The target is an anti-sigma factor antagonist from Phycisphaerae bacteria, or possibly one domain of it.

Target sequence: MKMHFEEHRSAVVLRLEGEFTHEDVDGFRRRCQEWLDRTTGSWIVDGAGMERIDSAGLESLLWFADELRRGAGRLRLANLGDLVAKAMIVTRLDRRFEIHTTIEEAARSLARSEAA

The starting design is a 64-residue minibinder: GKLTVREFIRIAMKYWGEFEREAKYYPSAEAYVDLLMERHGTDFEENVEAIYELFEENWEIAIQ

Computed backbone of the complex, before any changes:
Amino acid sequence: MKMHFEEHRSAVVLRLEGEFTHEDVDGFRRRCQEWLDRTTGSWIVDGAGMERIDSAGLESLLWFADELRRGAGRLRLANLGDLVAKAMIVTRLDRRFEIHTTIEEAARSLARSEAA
Amino acid sequence: GKLTVREFIRIAMKYWGEFEREAKYYPSAEAYVDLLMERHGTDFEENVEAIYELFEENWEIAIQ
């Protein structure tokens, strides 16, 4: 799995490409932790390139959301393909994550959340 | 007792593939759960309530 981090004023955008499986867990956690040690605030995961996710990948996204909440940050998911979106519904994670069609919508939701 | 979020994720992902392929051949989620109890045995039985709710909630989508 490839990970691309882009820092913006209001959030870090993390683009995931390929398959997110148990083989990617250690790398995902390590790279995200390095960023969490240096930044505070909210993140948007761009899933446009994410082809498939297994239970370990889903657990890793949940771990990341929990880590962000400890720092008062929020996580949004955006651009999920049909297969990944279905996995979120089946596992009831669609109730635990805020999922948007586009990055722009996700960014707006973060702005509303912070204004409250 | 109740499953943790992570336990439910693992269970849902474990059985969803079979469900999505097979559900249309059964008259109800209950009938399909009965089959899976026979197929998988004790491990399935421990989680049968959560799996039944998973299948019932997603039945209409799976049988399309």

The target's site is mostly helical. It offers a hydrophobic patch made of L58, L62, A87, V90, T91 and L93, bordered by acidic E59 and basic K86, R92 and R96. The binder covers it with its first helix, supported by its third. All structures and outcomes here come from computer prediction and have not been tested experimentally.

Each mutant is compared with the parent, the best design so far, and every change is made in the binder.

What happens with R10Y and M13H?

Prediction: binding is much weaker, and the mutant cannot be placed reliably on the target. In the parent, R10 forms a salt bridge with target E59, while M13 lies against target D54, S55, L58, A87 and T91. Tyrosine lacks the charge and histidine is more polar and rigid than methionine, so either could be responsible.

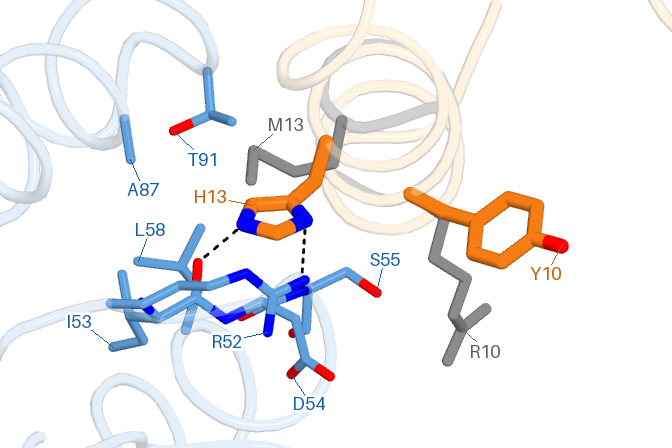
R10Y and M13H near target S55, L58, A87 and T91, with old side chains in gray, new ones in orange and target residues in blue. Here and below, any dashes link polar atoms that lie close in one sampled model; the text goes by what most predictions agree on, which may be fewer bonds.

How does W16L fare together with L54N?

Prediction: this is a far weaker binder, with no dependable bound structure. The parent's W16 covers target K86 and V90, and its L54 also touches V90. Shrinking one and making the other polar may leave that valine poorly covered.

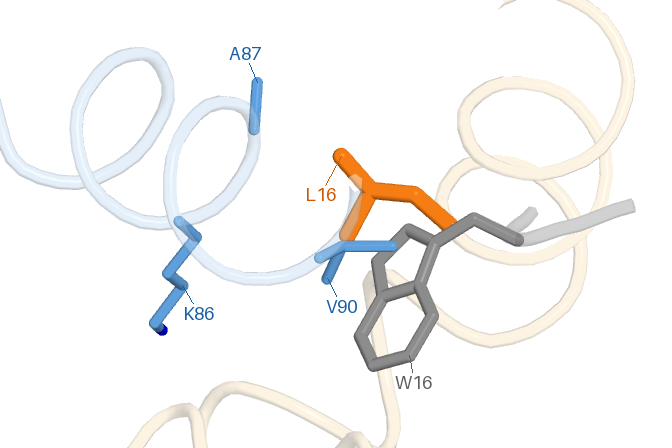
W16L beside target K86, A87 and V90.

What about F8Y with L54N?

Prediction: binding is again much weaker, and the binder's placement is uncertain. The parent's F8 rests against target T91 and R92. Both changes add polar groups to nonpolar contacts, but their effects cannot be separated.

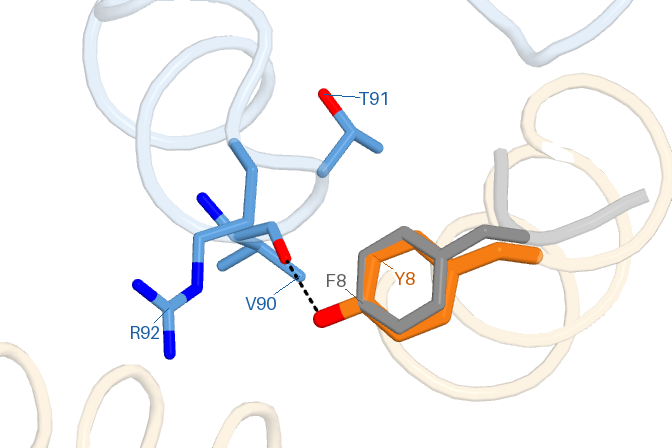
F8Y near target V90, T91 and R92.

What do F8R and A62L do?

Prediction: the mutant is a much stronger binder, and it becomes the parent. R8 keeps phenylalanine's contacts with target T91 and R92, despite sharing R92's positive charge. The binder's new L62 grazes target V90, where alanine had no steady contact. W16 also gains contact with target L83 and A87 and a hydrogen bond to the L83 backbone, while R6 loses its salt bridge to target D66. The binder seems to settle differently, and neither change can be credited alone.

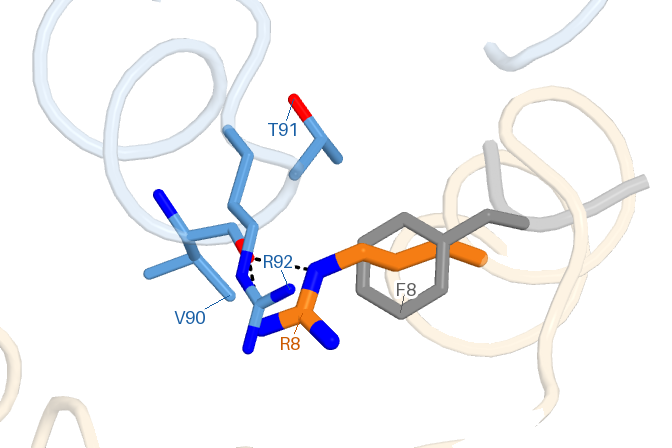
F8R near target V90, T91 and R92.

What comes of pairing K14E with W16L?

Prediction: binding weakens. Position 14 has no steady target contact with either residue. W16 spans target L83, K86, A87 and V90, but leucine reaches only A87 and cannot donate the ring's hydrogen bond. Losing the broad ring is the likelier cause.

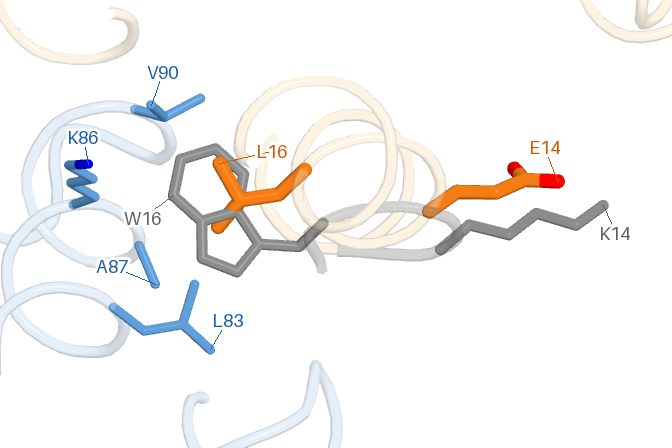
W16L and K14E, with target L83, K86, A87 and V90.

Does A50G make a difference?

Prediction: binding is essentially unchanged, so the parent stays. Neither alanine nor glycine holds a contact with the target. Elsewhere, W16 loses its hydrogen bond to target L83 and I61 gains a backbone one to target K86, with no clear net effect.

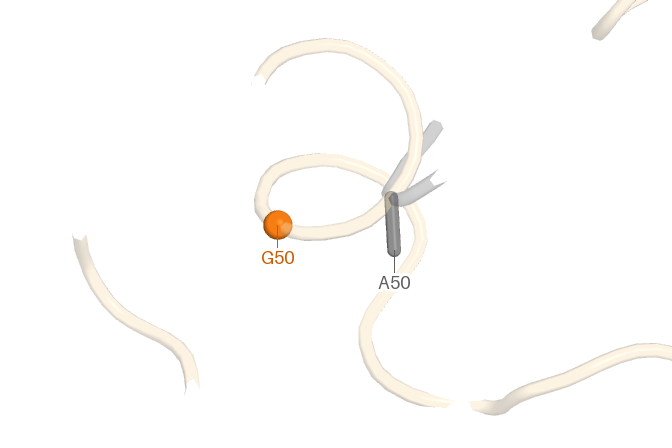
A50G, with no target residue close enough to draw.

And N58M?

Prediction: binding is stronger, and N58M is carried forward. Both side chains touch target V90, but hydrophobic methionine is plausibly the better neighbor for a valine. The binder's I61 now meets V90 too, and its L62 reaches target K86. The gain comes despite the loss of the salt bridge from E20 to target K86 and of W16's hydrogen bond.

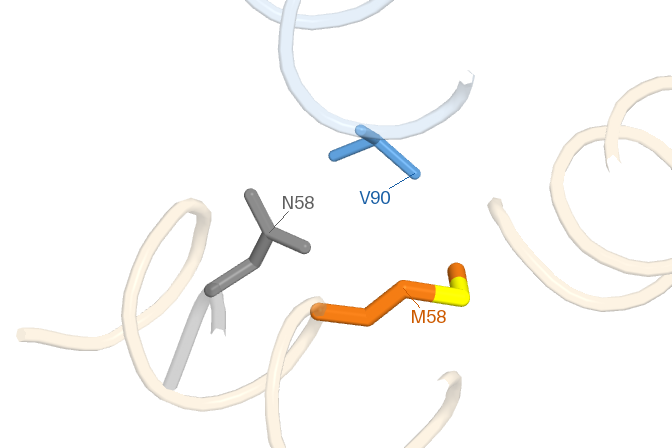
N58M beside target V90, with the old binder laid onto the new pose.

How does R8Y affect this parent?

Prediction: it gives a weaker binder. Tyrosine keeps contact with target T91 and R92, removes the like-charge pairing and forms a hydrogen bond to R92. It does give up R8's hydrogen bond to the backbone of target V90, but on paper the trade looks reasonable, and the contacts do not fully explain the result.

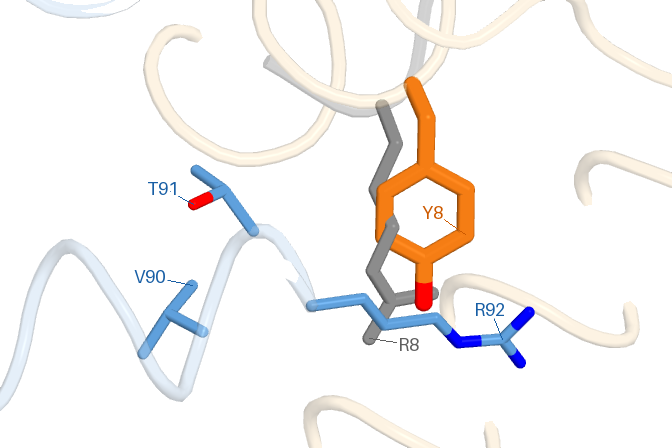
R8Y near target V90, T91 and R92.

What if V5R is combined with L54N?

Prediction: binding is far weaker, and no trustworthy complex emerges. The parent's V5 sits against target R96, so an arginine there could be repelled. L54 only brushes target V90, and the share due to replacing it is unclear.

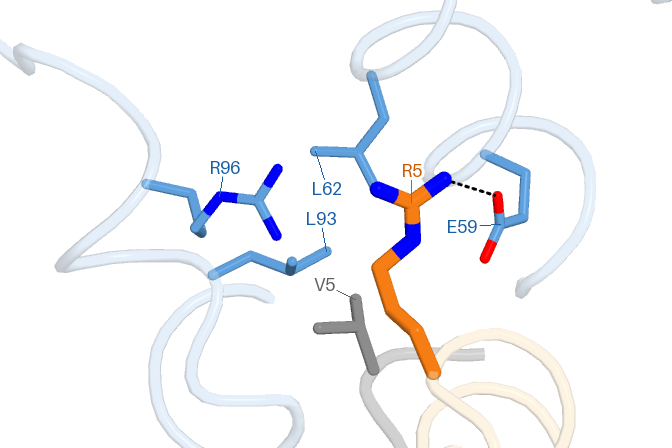
V5R near target E59, L62, L93 and R96.

What do A12S and L54N do as a pair?

Prediction: binding strengthens, and this mutant is the new parent. A12 and L54 made only glancing contacts with the target. Now S12 fits against target V90 and T91, and both S12 and N54 form hydrogen bonds to target R92. E20 regains its salt bridge to target K86, although R8 loses its bond to the V90 backbone.

Arginine can donate several hydrogen bonds, so small polar partners plausibly suit it. L54N also appeared in mutants predicted to bind much more weakly, which suggests that its effect depends on the changes around it.

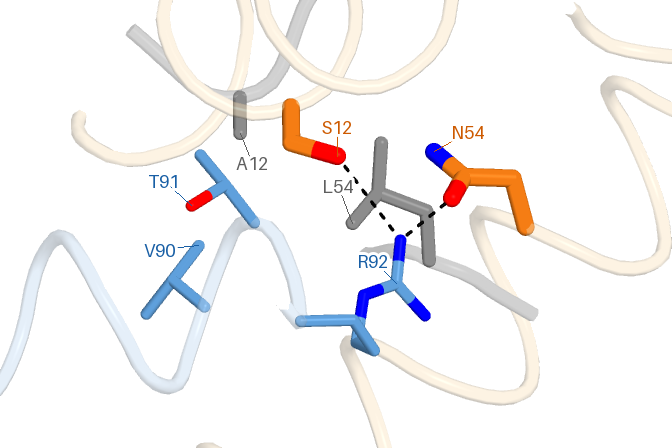
A12S and L54N near target V90, T91 and R92.

What does V5R do alone?

Prediction: the mutant is a weaker binder. R5 forms a salt bridge with target E59 and touches target L62, but brings its positive charge close to target R96. Meanwhile R6 loses its own salt bridge to E59, and I9 loses contact with that glutamate. The new bridge seems merely to replace an old one while adding repulsion.

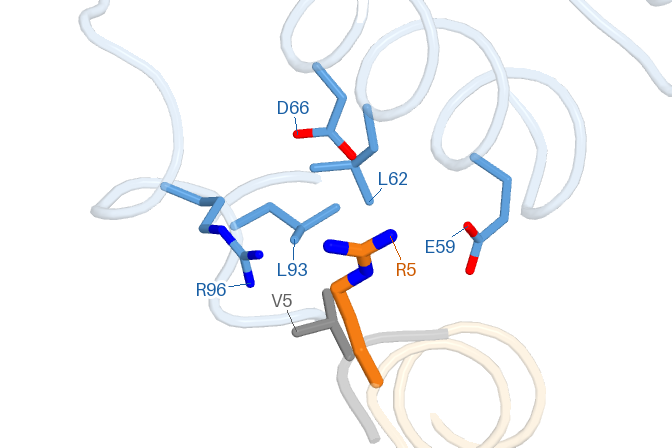
V5R among target E59, L62, D66 and R96.

How do R8Y and A50G fare together?

Prediction: binding is much weaker. R8 lies along target R92, whereas Y8 only skims target T91, and the hydrogen bonds from S12 and N54 to R92 both disappear. Position 50 still has no steady contact and tolerated glycine earlier, so suspicion falls on the tyrosine.

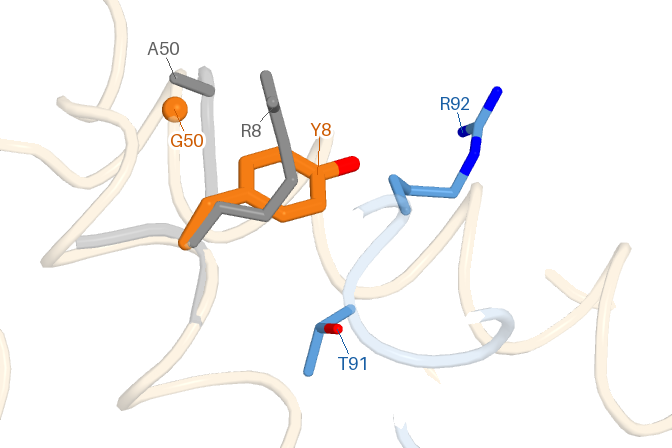
R8Y and A50G, with target T91 and R92.

What about R8Y with N47A?

Prediction: this mutant binds far more weakly, and its position on the target is unresolved. N47 is a loop residue with no steady target contact, so the direct loss is R8's contact with target R92, though an effect on the loop is possible.

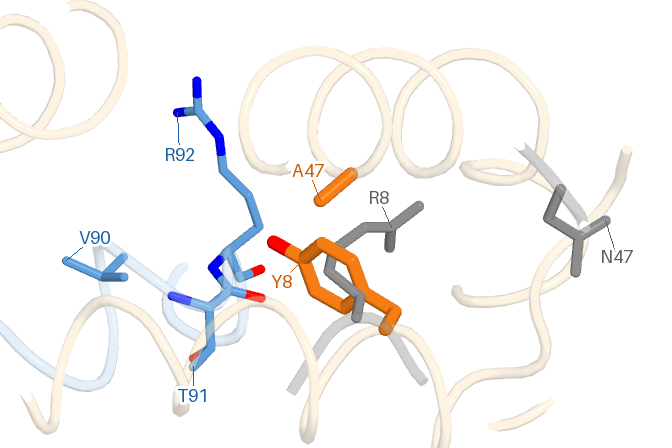
R8Y and N47A, with target V90, T91 and R92.

What does R8Y do by itself in the current parent?

Prediction: binding is much weaker, with no reliable docking. Tyrosine alone is therefore enough, and it costs more than it did before A12S and L54N. A rigid ring may fit poorly once those residues engage target R92, while flexible arginine can adjust.

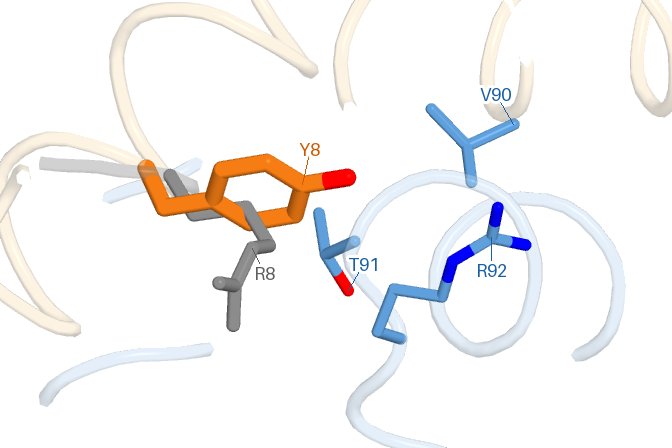
R8Y beside target V90, T91 and R92.

How does W16K fare?

Prediction: it is a weaker binder. Tryptophan covers target K86, A87 and V90, but lysine retains only V90. The salt bridge from E20 to target K86 and the hydrogen bond from S12 to target R92 are also lost. As with leucine, a smaller side chain probably cannot replace the ring's surface.

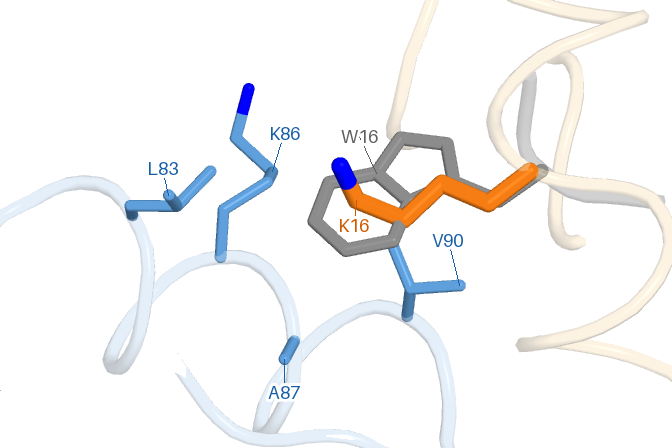
W16K near target L83, K86, A87 and V90.

What happens when R8Y is joined by S28T?

Prediction: binding is far weaker, and the complex cannot be modelled with confidence. S28 sits in a loop without steady target contact. Replacing R8 beside target R92 had a similar effect alone, and S28T does not rescue it.

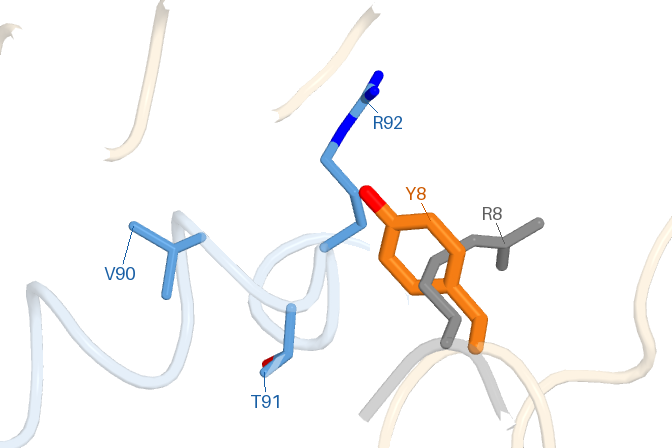
R8Y and S28T, with target V90, T91 and R92.

The best design overall carries F8R, A12S, L54N, N58M and A62L. Its interface is modelled with confidence, and it is expected to be a much stronger binder than the start.

Final sequence: GKLTVRERIRISMKYWGEFEREAKYYPSAEAYVDLLMERHGTDFEENVEAIYENFEEMWEILIQ

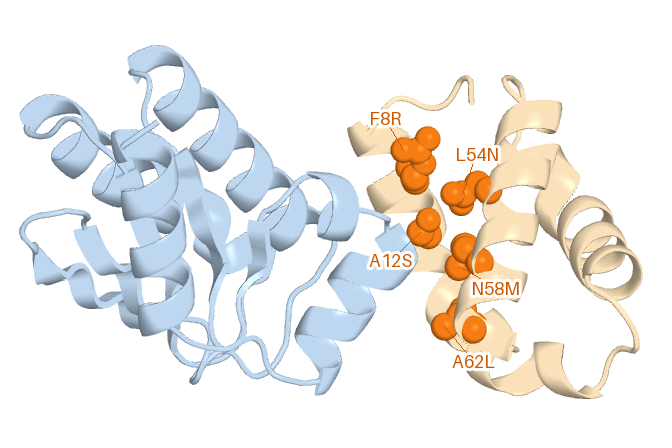
The final complex, with the target in pale blue, the binder in pale orange and side chains that differ from the start as orange spheres.

For this target, the predictions favor hydrophobic cover in the center and polar partners at the rim. Binder I9 and M13 occupy the patch around target L58 and T91, though neither was changed alone. A large aromatic at 16 spans target K86, A87 and V90, with I61 and L62 from the binder's third helix also meeting V90. Methionine is favored over asparagine at nearby 58, although its own contact with V90 comes and goes.

At the rim, binder R6 and R10 pair with target E59, and E20 with target K86. Target R92 is met by small hydrogen-bonding residues at 12 and 54, the acid E57 and, despite its charge, arginine at 8. The predictions argue against tyrosine at 8, leucine or lysine at 16, and arginine in place of the small, nonpolar V5 beside target R96.